# Mutations in a minibinder against a PAS domain-containing protein

The target is a PAS domain-containing protein from the Terrabacteria group.

Target sequence: MAYEELQSTNEALETTNEELQSANEELHTVNEELQRSSQDLNQSNTFLESVFTSLKGGVVVVNRDLQMQIWNAKAGDLWGLRPDEVVGQNLLNLDIGLPVERLCQPIRDCLTLSGNSLVELTLDAVNRKGHTVSCHITCTPLISLQNQVQGVILIMT

Starting binder sequence: MSALERIRRQFREKFKKNPERRRIFDYYIEEIEKKGGNKKAVREILKKFAEVAEEHEEIQLLILAIFFLYNN

Backbone model:
């Protein structure tokens, strides 16, 4: 009957409206979570930029495959390459004034945890300005909470 | 032994005649350990540490603490 059809349609409209309200509330919740996540990311990026820029030494972090993960502003000042030019590349393949092949054994020692937890050496190098400098380098293994070596931290001054 | 404890031990041996740098190092290690569950507090400690860090061991500690913060 026509009345029953109208009533069924009205009940379907009410259900659809309730579903729309519920979906709208879910979208609002997701939007709030996205905004919080975006703020946390921005705060973390600002923090990391501030810390790595203020450090007085060149900081380079490599993974187990010697691919560079971190290259701070001081490392760029020393060697003349920007982070976006080097991150992801193999440290030993860089064409810079530091004799990077001399880092092979210290890095291997860190990756295998041979000997001391901090390996240090001094290398004669040529900085971005073409001046010969004595570069003091320390290497330490980057160890996870599970005591697995994930890479090497190099500090250069 | 943790990476932080290895650096702490090595710093003590290398710079035991530099009491100012040792006090700074000990202070920041202790603050990081005390606040380790509070990411915002640790960030503020690390920002201050970065402003005063001079020795390679201090910078190594700072970098390890940053990686610990972001892997937990």
């Amino acid at each position: 009957m026509a009345y029953e059809e109208l009533q069924s349609t009205n009940e379907a409209l009410e259900t659809t409206n309730e579903e729309l309200q519920s979906a709208n509330e879910e979208l609002h919740t997701v939007n709030e979570e996205l905004q919080r996540s975006s703020q946390d990311l921005n705060q973390s990026n600002t923090f990391l930029e501030s810390v790595f820029t203020s450090l007085k030494g060149g900081v380079v972090v490599v993974n187990r495959d010697l691919q560079m993960q971190i290259w701070n502003a001081k490392a760029g000042d020393l060697w003349g390459l920007r982070p976006d030019e080097v991150v992801g590349q193999n440290l030993l393949n860089l064409d810079i004034g530091l004799p990077v092949e001399r880092l092979c054994q210290p890095i291997r020692d860190c990756l295998t945890l041979s000997g001391n937890s901090l390996v240090e050496l001094t290398l004669d190098a040529v900085n971005r300005k073409g001046h010969t400098v004595s570069c003091h380098i320390t290497c330490t293994p980057l160890i996870s909470l599970q005591n697995q070596v994930q890479g090497v931290i190099l500090i250069m001054t | 032994m943790s990476a932080l404890e290895r650096i702490r031990r090595q710093f003590r041996e290398k710079f035991k005649k530099n009491p100012e740098r040792r006090r700074i190092f000990d202070y920041y290690i202790e603050e990081i350990e005390k606040k380790g569950g509070n990411k915002k507090a640790v960030r503020e400690i690390l920002k201050k540490f970065a402003e005063v860090a001079e020795e390679h061991e201090e910078i190594q500690l700072l970098i390890l603490a940053i990686f610990f913060l972001y892997n937990n």

Every structure and binding outcome described here is computed rather than measured.

(1) The first trial makes the mutations K40R and E57V. Binder Lys40, on helix 3, has no lasting target contact, while Glu57, on helix 4, touches target Leu118 and lies near the like-charged Glu120. Predicted binding is far weaker. No reliable complex emerges, so contacts cannot explain why removing an apparent charge repulsion fails to help.

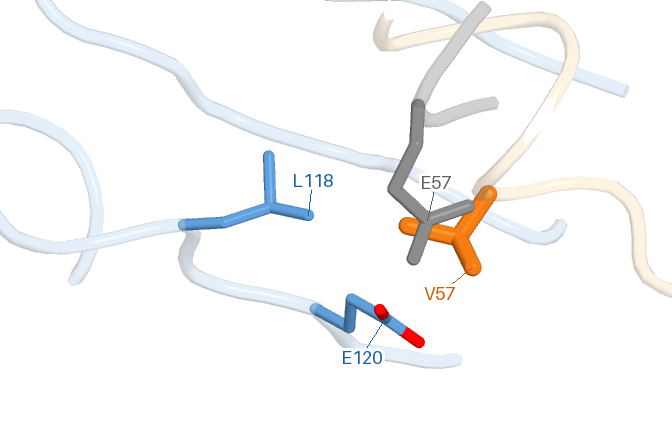
E57V beside target Leu118 and Glu120, with the old side chain in gray, the new one in orange and target residues in blue. Only one of the repeated predictions is pictured each time, with dashes for its possible hydrogen bonds; some don't hold up in repeat predictions, and the text doesn't count them.

(2) I63A and F67R alter helix 4, where Ile63 rests against target Phe52, Val59 and Ile153, and binder Phe67 against target Val61, Ile70 and Leu142. The variant is a far poorer predicted binder than the starting design. It cannot be placed with confidence. Alanine probably leaves a cavity and arginine brings charge onto a nonpolar surface, although their effects cannot be separated.

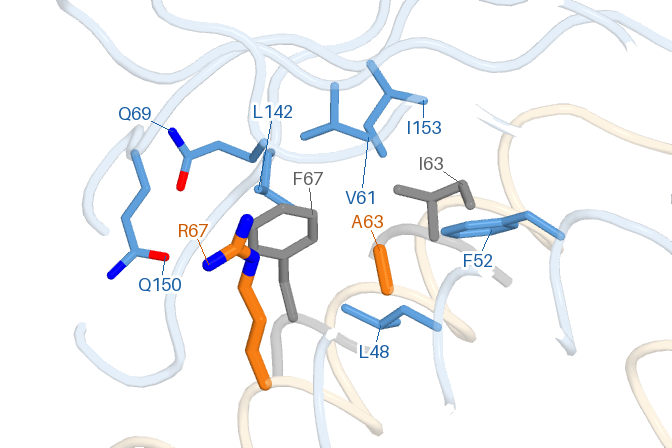
I63A and F67R among target residues including Phe52, Val61, Leu142 and Ile153.

(3) K47R changes a helix 3 lysine lying against target Phe47, and L64N a helix 4 leucine touching target Leu142 and Ile153. Predicted binding is about the same, and neither mutation is kept. Arg47 still meets target Phe47, while binder Asn64 touches target Leu142 and hydrogen-bonds to the backbone of neighbouring Ile143. Binder Arg6 also gains contacts, but losses elsewhere, including the salt bridge from binder Lys14 to target Glu120, may offset these gains.

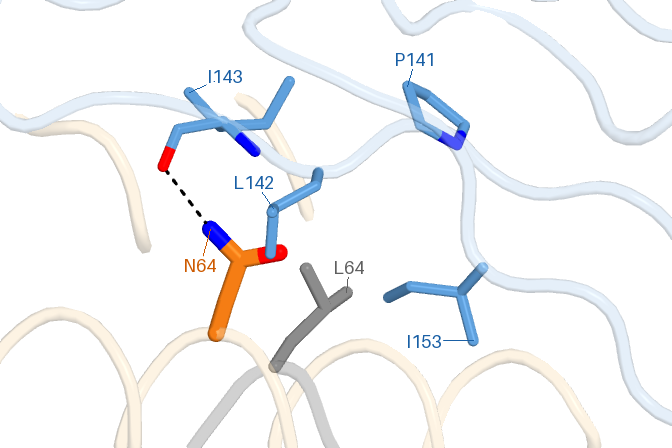
L64N with target Pro141, Leu142, Ile143 and Ile153.

(4) K14L replaces that salt-bridging lysine on helix 1, and L62Q replaces a helix 4 leucine that contacts target Val51 and Leu55. Predicted binding is much weaker. The binder sits differently, with Leu14 against target Leu118 and the glutamine only grazing target Leu118 and Thr140. Losing a charge pair and a hydrophobic contact together may undermine the original arrangement.

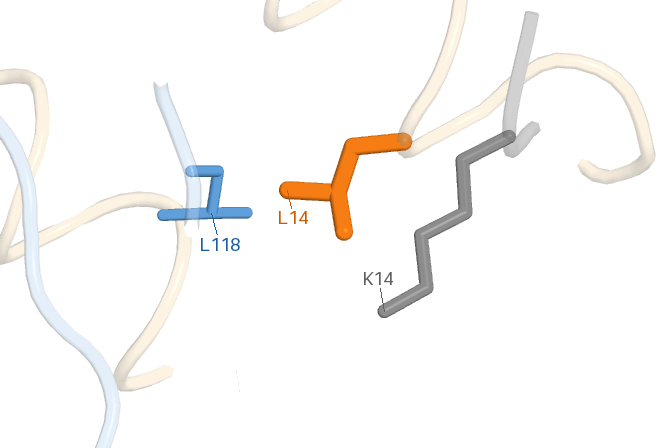
K14L next to target Leu118.

(5) H56Y and I59T both fall on helix 4. His56 lies across target strand residues His136 to Thr138 and Ile155 to Thr157, hydrogen-bonding to both threonines, and binder Ile59 touches target Leu55 and Ile155. The result is a far poorer predicted binder. The binder shifts, neither new residue keeps a steady contact, and its Gln60 loses a hydrogen bond to target Thr138. This end of the helix seems to lose its hold.

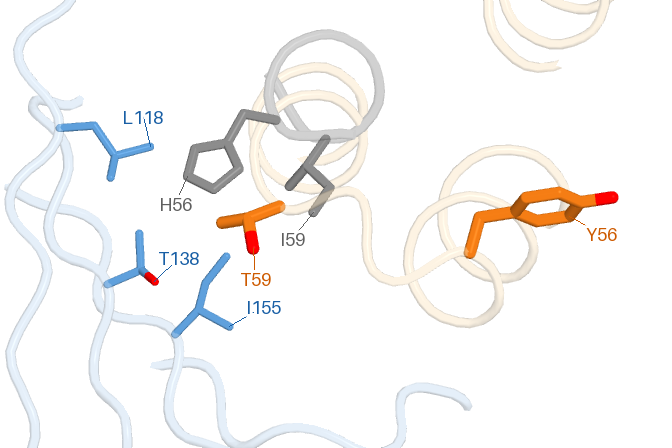
H56Y and I59T with target Leu118, Thr138 and Ile155.

(6) K14R alters the binder's partner for target Glu120, while A50E replaces a helix 3 alanine that sits against target Val51. Predicted binding is far weaker. Arg14 finds no stable partner, and Glu50 reaches target Leu55 and Lys56, hydrogen-bonding to the latter's backbone. Binder Arg43 and Leu46 leave target Phe47 as the complex shifts, suggesting that accommodating glutamate displaces helix 3.

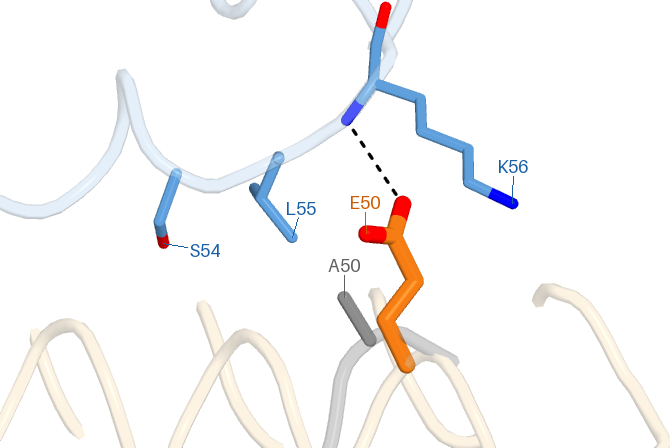
A50E near target Ser54, Leu55 and Lys56.

(7) A50E is next paired with H56P, changing the alanine on target Val51 and the histidine spanning the target's strands. The variant is a poorer predicted binder. Glu50 again meets target Leu55 and Lys56 in a shifted complex, and binder Arg43 again leaves target Ser44 and Phe47. The proline only brushes target Glu120 and Thr138, and its inability to make histidine's side-chain hydrogen bonds may contribute.

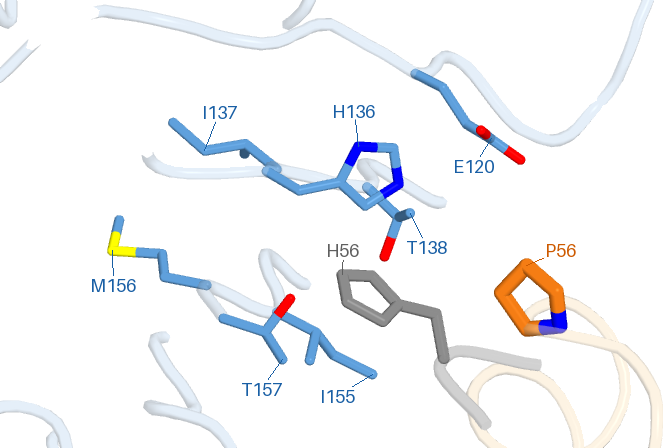
H56P with target residues including Glu120, Thr138, Ile155 and Thr157.

(8) K14Q and H56Y replace the lysine paired with target Glu120 and the histidine bonded to target Thr138 and Thr157. Predicted binding is essentially unchanged, and the starting sequence remains the best design so far. The binder adopts a different arrangement, in which Gln14 touches target Leu118 and hydrogen-bonds to target Glu120, while the tyrosine has no persistent contact. This alternative placement may compensate for the missing histidine.

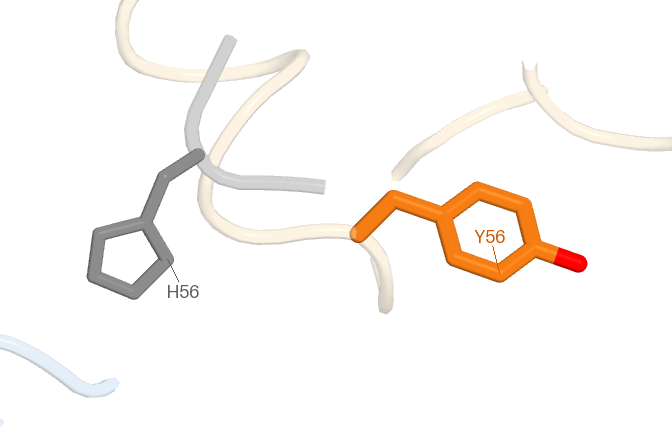
H56Y, with no target residue near enough to be drawn.

(9) I63A and F68L shrink two helix 4 residues, the first touching target Phe52, Val59 and Ile153, the second target Leu145. Predicted binding is much weaker. No dependable placement is found. The similar result in trial 2 casts suspicion on the loss of bulk at binder position 63, though neither trial isolates it.

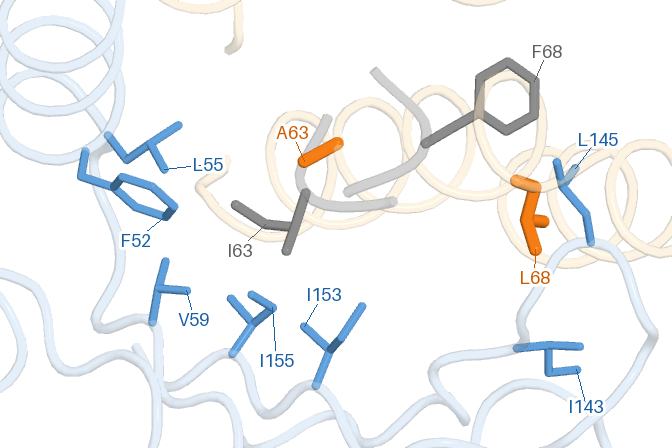
I63A and F68L with target residues including Phe52, Val59, Leu145 and Ile153.

(10) E54Q neutralizes a binder loop glutamate that forms a salt bridge with target Lys56, and F67K replaces the ring lying on target Val61, Ile70 and Leu142. This is a far poorer predicted binder. Its position on the target is uncertain. As in trial 2, a positive charge probably suits this hydrophobic patch badly, and losing the salt bridge may add to the cost.

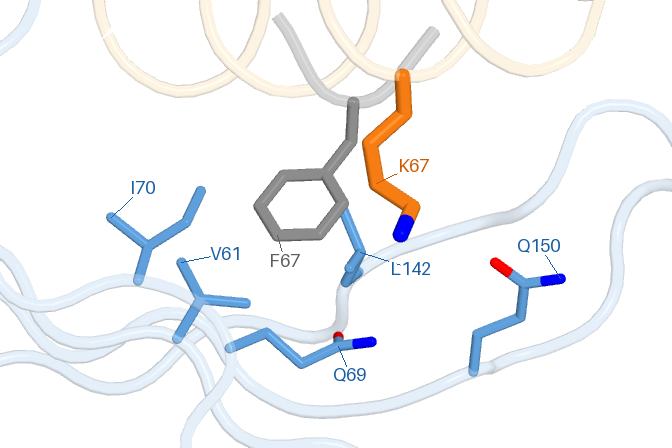
F67K with target residues including Val61, Ile70 and Leu142.

(11) Q10L changes a helix 1 glutamine that touches target Leu118 and hydrogen-bonds to its backbone, while H56V changes the histidine on the target's strands. Predicted binding becomes far weaker. There is no reliable complex to inspect, but valine is short, lacks polar groups and is less suited to helices, so it plausibly substitutes poorly for histidine.

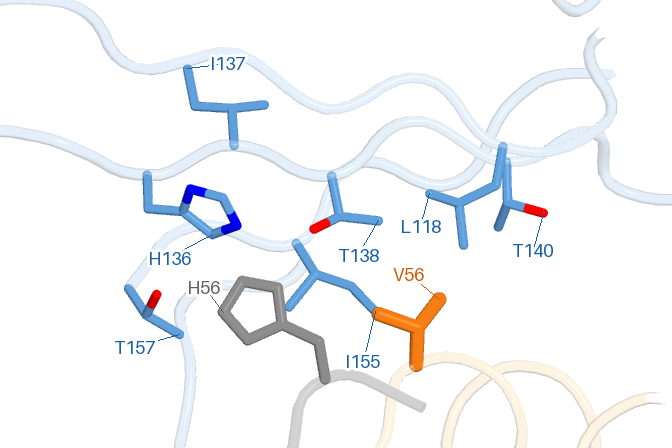
H56V with target residues including His136, Thr138, Ile155 and Thr157.

(12) H56F and F67Y exchange one aromatic ring for another at two binder sites, one facing target Thr138 and Thr157, the other target Val61, Ile70 and Leu142. The variant is a much poorer predicted binder. Its placement is unresolved. Aromatic character alone seems insufficient: phenylalanine cannot reproduce histidine's hydrogen bonds, and tyrosine may push a hydroxyl into nonpolar surroundings.

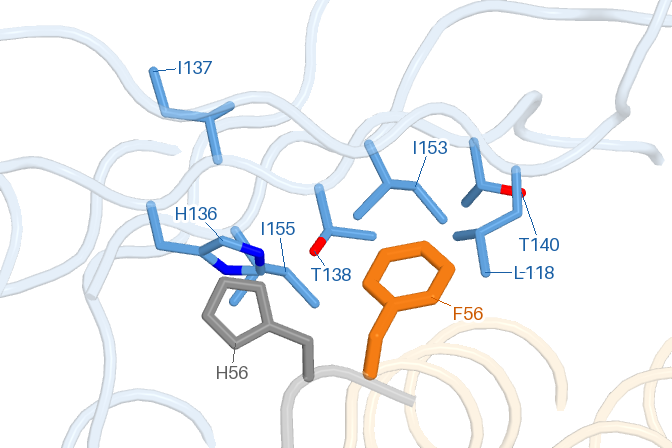
H56F with target residues including His136, Thr138 and Ile155.

(13) A50V and L62E change two binder residues that share target Val51, with the leucine also touching target Leu55. Predicted binding is weaker. In a different arrangement, Val50 contacts target Phe47 and Val51, while the glutamate lies against target Thr140. As in trial 4, a polar residue at binder position 62 leaves the original patch, which suggests that this site prefers a hydrophobic side chain.

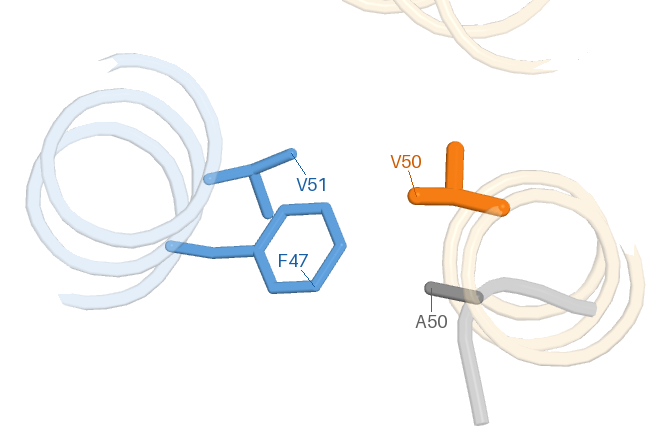
A50V beside target Phe47 and Val51.

(14) H56Y is combined with Y70M. The histidine spans the target's strands, while binder Tyr70, near the end of helix 4, hydrogen-bonds to target Ser44 and touches target Phe47 and Leu48. Predicted binding is far weaker. The new tyrosine meets target Leu118 and Thr140, the methionine retains only target Leu48, and binder Gln60 loses a hydrogen bond to target Thr138. Loosening both ends of the helix is a likely cause.

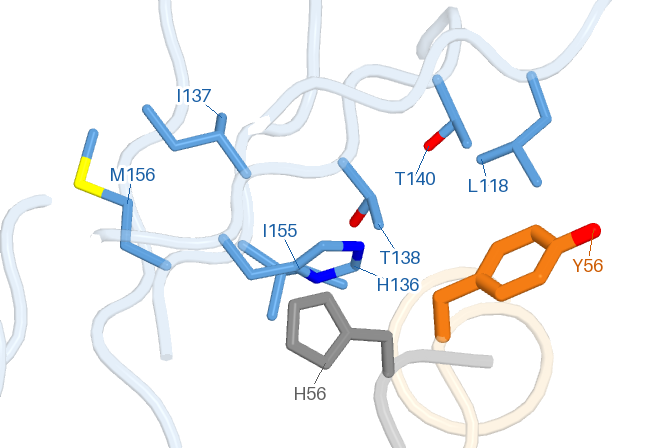
H56Y with target residues including Leu118, Thr138 and Thr140.

(15) H56E and Q60L alter the same histidine and its neighbour one helical turn away. Binder Gln60 hydrogen-bonds to the backbones of target Thr138 and Ile153 and to that threonine's side chain. The variant is a far poorer predicted binder. No trustworthy complex results. Leucine would probably leave those polar groups without partners, while glutamate may be repelled by nearby target Glu120.

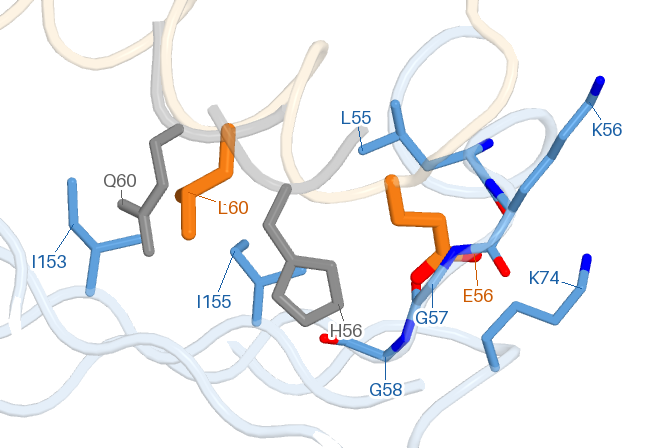
Q60L and H56E with target residues including Leu55, Lys56, Ile153 and Ile155.

(16) Q10L and K14R together change the helix 1 residues that bond to target Leu118 and Glu120, respectively. Predicted binding is stronger, and this variant becomes the best design so far. Leu10 now touches target Asn116 and the arginine touches target Thr140. Binder Ala50 moves from target Val51 to Leu55, which also gains binder Ile63 but loses binder Leu62. A subtle repacking may explain the gain, but neither mutation can take the credit alone, and each appeared earlier in a far poorer predicted binder.

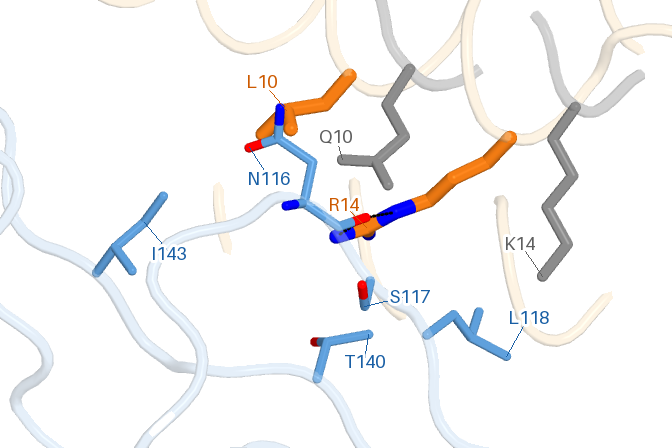
Q10L and K14R with target residues including Asn116, Leu118 and Thr140.

(17) With Q10L and K14R carried forward, K47R and A50E change helix 3 residues that touch target Phe47 and Leu55, respectively. Predicted binding is far weaker than for the best design so far. The binder cannot be placed reliably. Glutamate is the likelier cause, since A50E also accompanied losses in trials 6 and 7, whereas K47R was tolerated in trial 3.

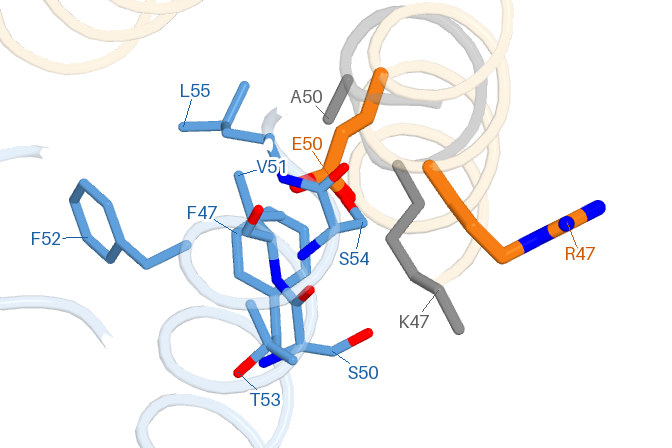
K47R and A50E with target residues including Phe47, Val51 and Leu55.

(18) L64N and F68L are also made on the design carrying Q10L and K14R. Here Leu64 only skims target Leu142, Ile143 and Ile153, and binder Phe68 touches target Ile143, Ser144 and Leu145. The variant is a better predicted binder, and both mutations are kept. Asn64 settles against all three residues that the leucine skimmed and hydrogen-bonds to the backbone of target Ile143, while binder Leu68 retains target Ser144 and Leu145. Binder Met1 and Arg6 gain hydrogen bonds to target Asn147 and Ser114, respectively. Satisfying the target backbone probably helps, but the same Ile143 bond brought no net gain in trial 3, so the accompanying mutations seem to matter.

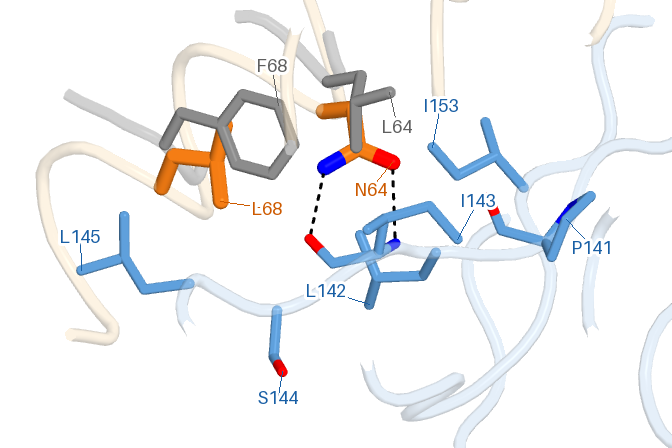
L64N and F68L with target Pro141 to Leu145 and Ile153.

The best design overall carries Q10L, K14R, L64N and F68L. It is a far better predicted binder than the starting design, and its interface is modelled with confidence.

Final binder sequence: MSALERIRRLFRERFKKNPERRRIFDYYIEEIEKKGGNKKAVREILKKFAEVAEEHEEIQLLINAIFLLYNN

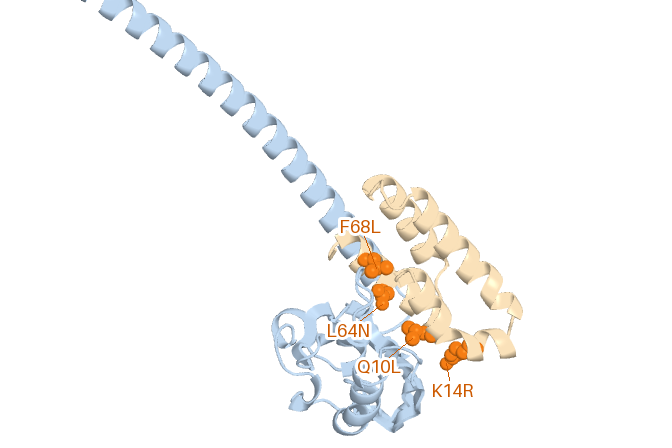
The whole final complex, with the target in pale blue, the binder in pale orange and the side chains of Q10L, K14R, L64N and F68L as orange spheres.

The predictions favor an interface built around binder helix 4, although every trial changed two residues, so preferences at single positions remain inferences. Binder Ile59, Leu62, Ile63 and Phe67 supply bulky hydrophobic side chains to a target surface that includes Val51, Phe52, Leu55, Val59, Val61 and Leu142. Along the target's strands, hydrogen-bonding side chains are favored: binder His56 for target Thr138 and Thr157, binder Gln60 for the backbones of target Thr138 and Ile153, and binder Asn64 for the backbone of target Ile143. Leucine suffices at binder position 68, while Tyr70 offers a ring to target Phe47 and a hydrogen bond to target Ser44.

On binder helix 1, the predictions favor Leu10 together with Arg14. In the final complex, the leucine covers the target loop from Gly115 to Ser117 and the arginine forms a salt bridge with target Glu120. On binder helix 3, Arg43, Leu46 and Lys47 surround target Phe47, and a small alanine at position 50 fits against target Val51.

The changes to avoid in the binder, as far as the predictions show, are glutamate at position 50, polar residues at 62, a shortened side chain at 63 and positive charge at 67. Replacing His56 is also risky: the only variant that did so without weaker predicted binding sat on the target in a different way.